# Tuning a minibinder against an SRPBCC family protein

The target is an SRPBCC family protein from Pseudomonadota.

Target sequence: MIDPHCHSSSIMVERPAAVAFELMSDGLKQGQWAWGSLNRTELEPGLFCGTSTFTGKQTFVRLNVDRPRFQVDYEVGPAKDAMQFRNMSRVIPGELLRMGPDKCVVTLLTWRLETQTDAEWIQFGTIHEAEMFLIKGILERA

Starting binder sequence: MKDLYDAFLKVVEDLVEKYPDKLKKLKFGFDDETAKFIATRKKDGKITDYRFDLYYDEEKEEYILTDSNNPELDSYEETLKFIIEILEEDDD

Structure prediction before any mutation:
């Protein structure tokens, strides 16, 4: 069942947590897997602009990085002054899950905007599930 | 609609398992009955979009992935290979 306010996606990656976190916390590298925000440029430290595959319009993303917890909070919006908290990623080291140091679990959370229809929300969640496969593929190739 | 999304995710999983570093260029979308994949080839100054449709075939009673640009590619595996070949030929 999809929670009407939040969608979560997780995947096990056969790489150390620090390697996965380097991908998740780098706003430019996110263009390798985030289909909603491609061709990114950095406008200022931690603030990025890209183009949505789905709308063709600009998407602004600000990263708030918590390195000790391997957590990133993402603010997203159509303009620099119209951003809101939208997504969070967390990487859990395999050591904490008894999987060993060469594995980790990457989780991506997204929260529903009040403007999204049910169909848009379900599709958005499906896209985030697909992005988990991209994240795993990118990380394990390197 | 859930069945369509499950079929879509299976295609993505299969593509990533075989060809993980090119899929950011793959575009996709949904309508009521179909998931679409669009692979864009940029070669010799030309831009060509190749289109693939994932939909429920009533006669076979299963989801199938078709390539309208190359009907001789009838197998699922050959269609996946073709998608990756298009993406690997990108001049970027």
């Amino acid at each position: 069942m999809i929670d009407p306010h939040c969608h979560s996606s997780s995947i096990m990656v056969e790489r150390p947590a620090a390697v996965a976190f380097e991908l998740m916390s780098d706003g430019l590298k996110q263009g390798q897997w985030a289909w909603g925000s491609l061709n990114r440029t950095e406008l200022e430290p931690g603030l990025f602009c890209g183009t949505s595959t789905f709308t063709g319009k600009q998407t602004f993303v600000r990263l708030n990085v918590d390195r000790p917890r391997f957590q990133v909070d993402y603010e997203v919006g159509p303009a620099k002054d119209a951003m809101q908290f939208r997504n969070m990623s967390r990487v859990i080291p395999g050591e904490l899950l008894r999987m060993g140091p060469d594995k980790c679990v990457v989780t991506l959370l997204t929260w529903r905007l009040e403007t999204q229809t049910d169909a848009e929300w379900i599709q958005f969640g499906t896209i985030h599930e697909a992005e988990m496969f991209l994240i795993k593929g990118i990380l394990e190739r390197a | 609609m859930k069945d369509l999304y499950d079929a879509f995710l299976k295609v993505v999983e299969d593509l990533v398992e075989k060809y993980p570093d090119k899929l950011k260029k793959l575009k996709f979308g949904f309508d009521d009955e179909t998931a679409k994949f669009i692979a864009t080839r940029k070669k010799d100054g030309k831009i060509t979009d190749y289109r693939f449709d994932l939909y429920y075939d009533e006669e076979k009673e299963e989801y199938i992935l078709t390539d309208s640009n190359n009907p001789e590619l009838d197998s699922y595996e050959e269609t996946l290979k073709f998608i990756i070949e298009i993406l690997e030929e990108d001049d970027d």

All structures here are models, and every effect on binding is a computed estimate that no experiment has tested.

## Step 1: E13R

Computed binding is essentially unchanged by E13R. In the binder's first helix, E13 lies against target F133, and arginine keeps that contact. Reversing the charge makes little difference, which suggests that the aromatic ring mainly meets the side chain's nonpolar stem. The starting design remains the baseline.

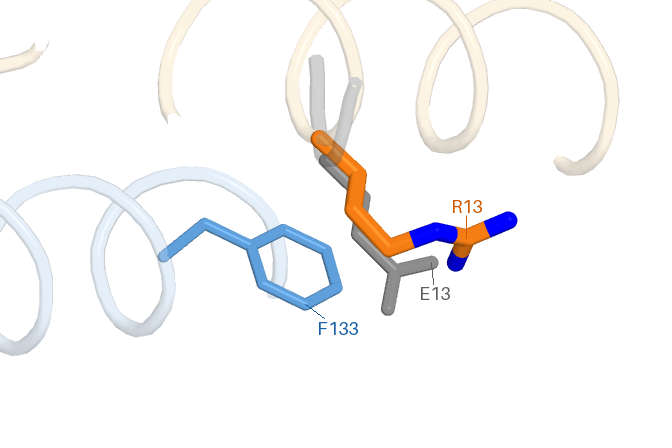
E13R beside target F133, with the old side chain in gray, the new one in orange and target residues in blue. Each close-up shows one of several predicted models, with close polar atoms joined by dashes; some don't hold up in repeat predictions, and the text doesn't count them.

## Step 2: E13D/P20R

The calculation disfavors E13D/P20R. In the baseline, E13 meets target F133, while P20, in the loop after the first helix, rests against target G137 and R141. The variant cannot be placed reliably, so its contacts are unknown. Aspartate may be too short to cover the ring, and arginine would bring a positive charge near R141, but either mutation could be responsible. Neither is kept.

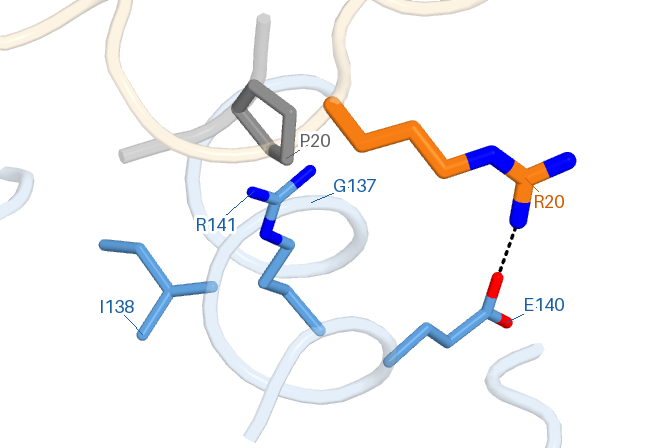
P20R with target G137, I138, E140 and R141.

## Step 3: K24Y

K24Y is expected to enhance affinity greatly. The binder's loop residue K24 contacts target Q32 and makes a backbone hydrogen bond to target W35. Tyrosine preserves both interactions and also reaches target L38. Its broad ring probably buries nonpolar surface on that leucine that the flexible, charged lysine leaves exposed. K24Y enters the baseline.

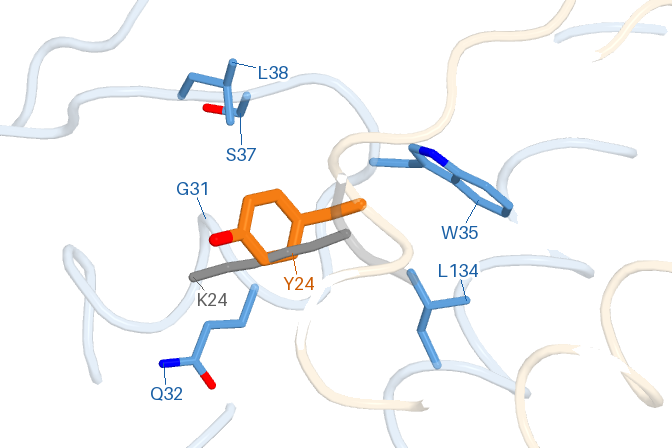
K24Y among target residues including Q32, W35 and L38.

## Step 4: E13K/Y19N

With E13K/Y19N, computed binding goes up sharply. Lysine takes over the contact with target F133, while the binder's loop position 19 has no consistent target contact as either tyrosine or asparagine. Next door, P20 gains target I138, although the backbone hydrogen bonds from binder Y24 and L26 to target W35 disappear.

Lysine can lay its stem along an aromatic ring, and asparagine may let the loop settle differently. The contacts do not fully explain so large a gain, and neither mutation is tested alone. Both are carried forward.

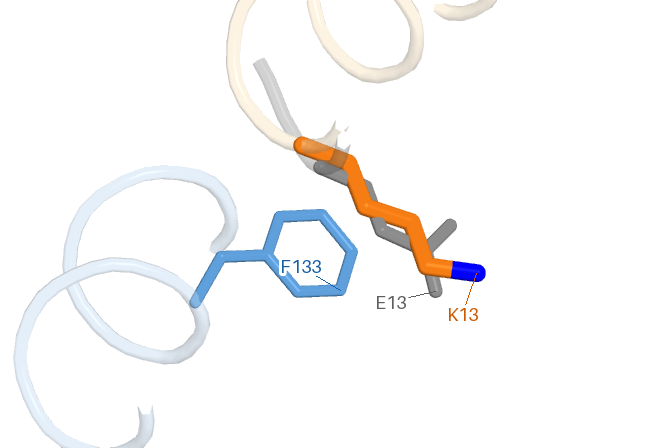
E13K next to target F133.

## Step 5: F8H/P20V

F8H/P20V underperforms badly in silico. F8, in the first helix, sits against target T126, which the smaller, more polar histidine only grazes. Valine at position 20 keeps target I138 and R141 but trades G137 for L134. Binder Y5 also loses its packing against target Q123, and L9 loses T126. The helix appears less well seated, whether from losing the phenyl ring, the rigid proline or both. The baseline stands.

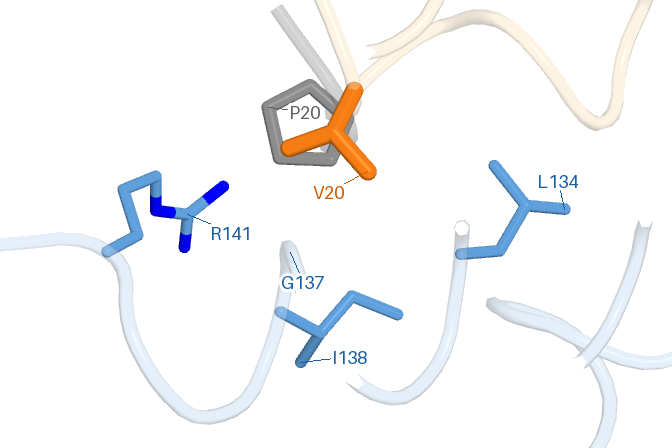
P20V with target L134, G137, I138 and R141.

## Step 6: K27Y/F30H

By the model, K27Y/F30H is much less likely to bind. Both positions lie on the binder's first strand. K27 only brushes target T53, whereas tyrosine makes contact with target F54. Histidine at position 30 still meets target Q123, as phenylalanine does.

In the helix, however, Y5 loses its packing against target Q123 and L9 loses T126. A more polar ring at position 30 might unsettle this end of the interface, though the tyrosine could also be the cause. The pair is dropped despite its new aromatic contact.

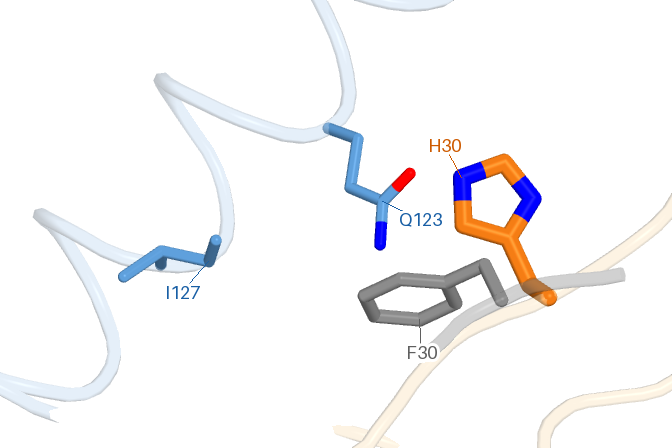
F30H near target Q123 and I127.

## Step 7: Y5K/F28E

Computed binding falls steeply with Y5K/F28E. In the baseline, Y5 of the first helix covers target I122, Q123 and T126 and hydrogen-bonds to Q123. F28, on the first strand, nestles against target W35, F54 and I127. The model finds no dependable arrangement for the variant. Putting charges in place of two rings on largely nonpolar surface is probably costly, since charged groups resist giving up their water. Both aromatics stay.

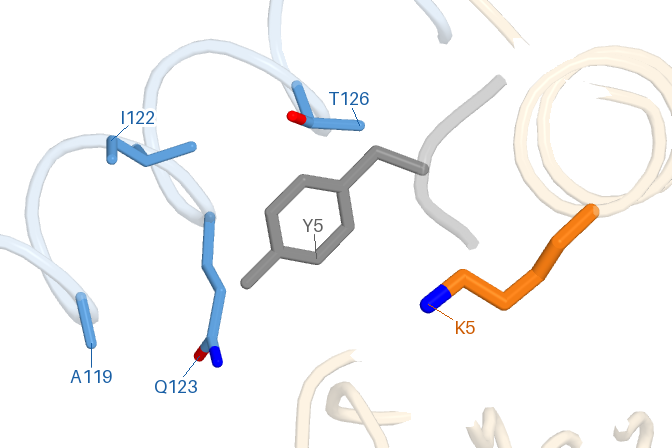
Y5K overlaid on the baseline pose, with target A119, I122, Q123 and T126.

## Step 8: L23W

L23W is strongly disfavored by the calculation. The binder's loop residue L23 touches target L134 and forms a backbone hydrogen bond with target W35. Tryptophan still reaches L134, but that hydrogen bond is lost, as is the contact between binder P20 and target I138. The indole seems too bulky for the space and may push the loop out of position. Leucine is retained.

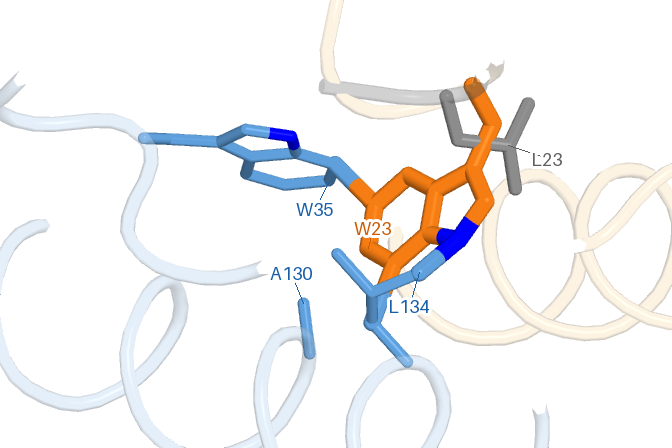
L23W among target W35, A130 and L134.

## Step 9: L23I

L23I performs about as well as the baseline in silico. Isoleucine keeps both the contact with target L134 and the backbone hydrogen bond to target W35, and binder Y24 regains its own bond to W35. That extra bond brings no clear benefit. Alongside the tryptophan result, this suggests that the site accepts an aliphatic side chain of about leucine's size. The baseline keeps L23.

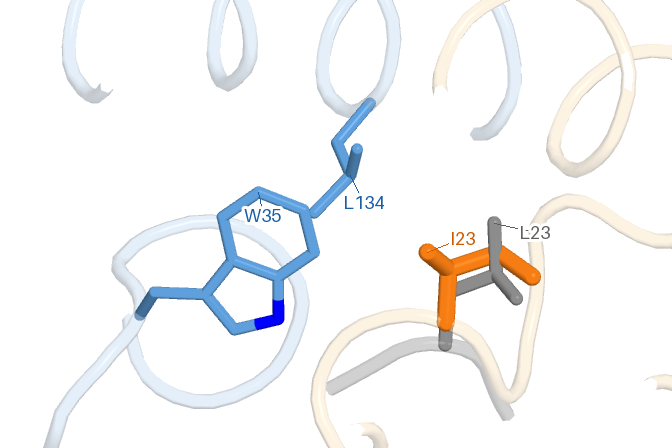
L23I with target W35 and L134.

## Step 10: N19L/P20K

N19L/P20K is predicted to reduce affinity substantially. Position 19 again makes no lasting contact with the target. Lysine at position 20 retains only target R141, giving up the G137 and I138 contacts that proline makes. Binder L9 also loses target F133, and L23 loses its backbone bond to target W35. A flexible cation is plausibly a poor substitute for a compact ring beside an arginine, although N19L may contribute. Both mutations are discarded.

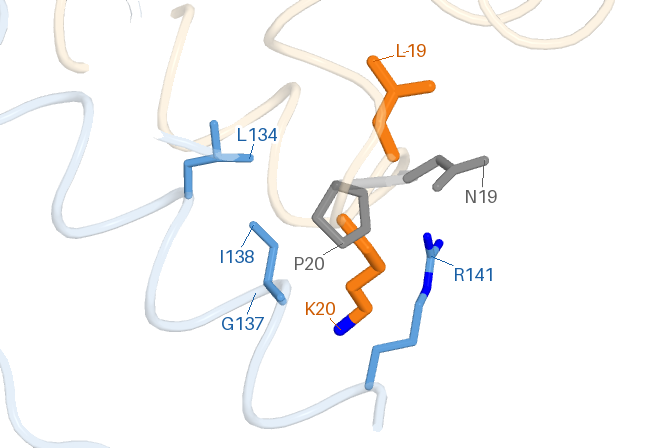
N19L/P20K with target L134, G137, I138 and R141.

## Step 11: L9Y/L23A

The model rates L9Y/L23A far less likely to bind. In the baseline, L9 of the first helix fits among target T126, E129, A130 and F133, while L23 holds the loop against target L134 and W35. No trustworthy complex emerges for the variant. Tyrosine may overfill the first site and alanine may leave a gap at the second, but their effects cannot be separated. Both leucines remain.

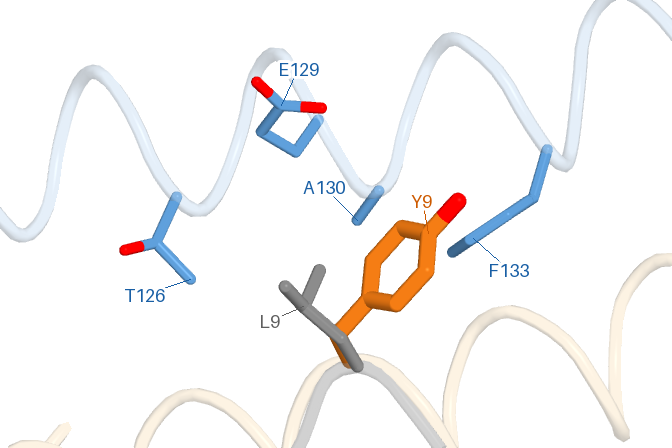
L9Y superimposed on the baseline pose, with target T126, E129, A130 and F133.

## Step 12: K18R

K18R leaves computed binding roughly level. At this position near the end of the binder's first helix, neither lysine nor arginine consistently touches the target. Binder P20 loses its contact with target R141 at no evident cost. A swap that preserves charge away from the contact surface would be expected to matter little, and it is not adopted.

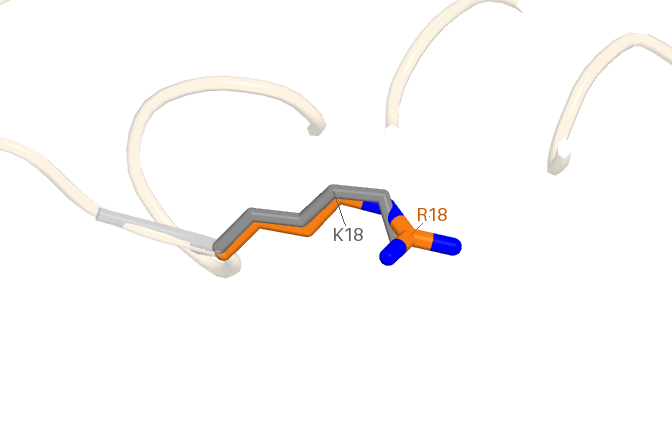
K18R, with no target residue close enough to be drawn.

## Step 13: D21Q/F30H

For D21Q/F30H, the calculation gives a large drop in binding. The loop residue D21 makes only glancing contact with target R141 in the baseline, and F30 lies against target Q123. The variant's placement is too uncertain to read new contacts from it. F30H also features in step 6, which casts suspicion on the histidine, but it is never tested alone. The baseline is unchanged.

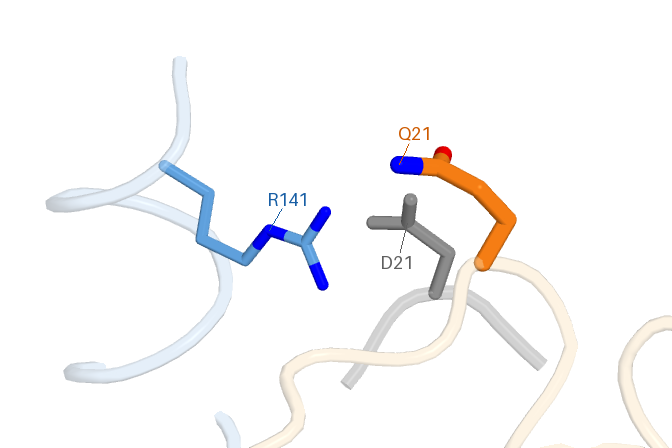
D21Q laid onto the baseline pose, near target R141.

## Step 14: P20A/L23Y

P20A/L23Y falls far short of the baseline in silico. It replaces the proline that meets target G137, I138 and R141 and the leucine that meets target L134 and W35, and the model cannot settle on a binding mode. Alanine offers less surface and less rigidity than proline, while tyrosine may crowd the loop as tryptophan appears to. Neither is carried forward.

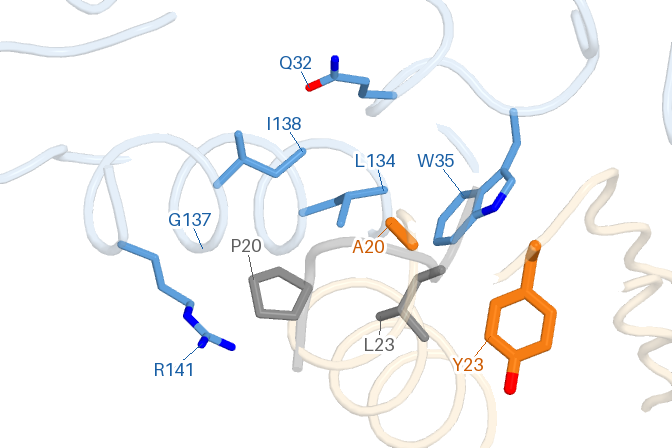
P20A/L23Y overlaid on the baseline pose, with target Q32, W35, L134, G137, I138 and R141.

## Step 15: P20A

On its own, P20A makes computed binding go down. Alanine keeps target G137 but no longer reaches I138 or R141. This isolates a contribution from the proline, probably through both packing and restraint of the loop. The decline is smaller than in step 14, implying that L23Y adds a penalty there. P20 stays.

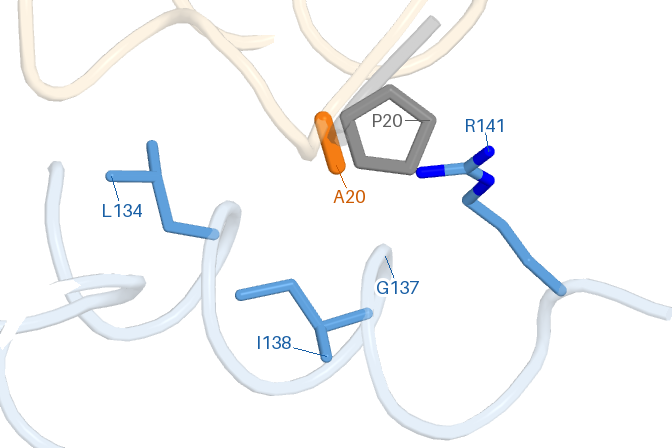
P20A with target L134, G137, I138 and R141.

## Step 16: D21I/A35V

The calculation favors D21I/A35V. Isoleucine gives up the marginal contact between D21 and target R141, and binder position 35, on the second strand, has no regular target contact before or after. The gains appear elsewhere: binder F8 reaches target A130, K18 forms a backbone hydrogen bond to target R141, and Y24 recovers its backbone bond to target W35.

The effect is therefore probably indirect. Valine suits β-strands and may steady the fold, while isoleucine may reshape the loop. Neither can be credited alone, and the pair joins the baseline.

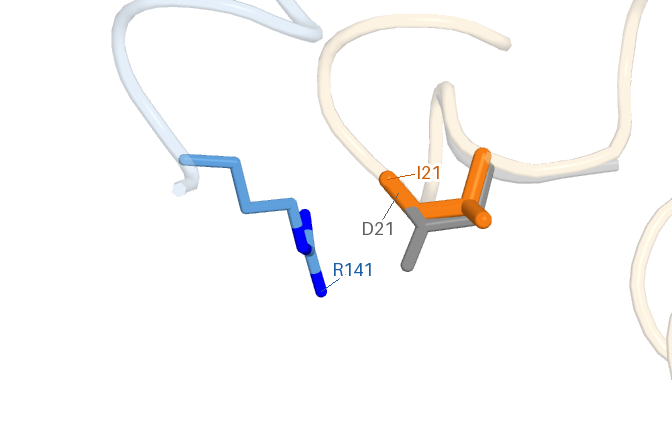
D21I near target R141.

## The resulting design

The best design carries E13K/Y19N/D21I/K24Y/A35V. It is predicted to bind far better than the starting sequence, and its interface is modeled with confidence.

Final binder sequence: MKDLYDAFLKVVKDLVEKNPIKLYKLKFGFDDETVKFIATRKKDGKITDYRFDLYYDEEKEEYILTDSNNPELDSYEETLKFIIEILEEDDD

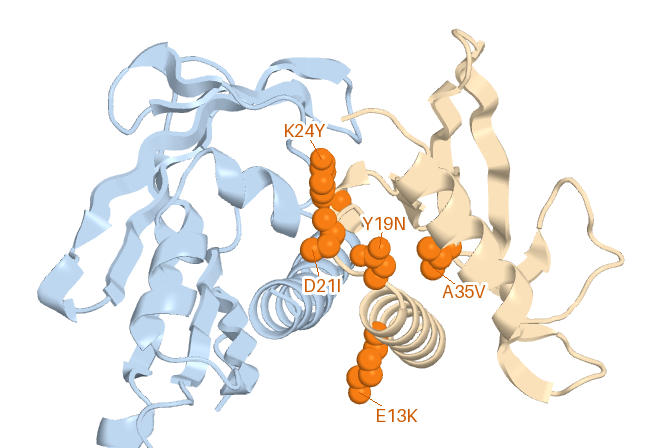
The final complex, with the target in pale blue, the binder in pale orange and side chains that differ from the start as orange spheres.

## What the predictions favor for this target

The models favor largely nonpolar coverage of the target helix from I122 to R141. The binder's first helix supplies aromatic Y5 and F8 around target T126, and aliphatic L9, V12 and V16 along target A130, F133 and L134. Long side chains at binder position 13 suit target F133, with no clear charge preference when tested alone. On the strand, F28 covers target W35, F54 and I127, and F30 covers Q123 and I127.

In the binder's loop, the predictions favor proline at 20, leucine or isoleucine at 23, and tyrosine at 24 to reach target L38, the clearest gain from a single mutation. The backbones of L23, Y24 and L26 hydrogen-bond to target W35. N19, I21 and V35 accompany predicted gains without consistently touching the target, though each arrives as part of a pair.

The calculations argue against replacing P20 or putting a bulky ring at position 23. On the weaker evidence of paired mutations, they also discourage tyrosine at 9, alanine at 23, and charged or more polar replacements for the aromatics at 5, 8, 28 and 30.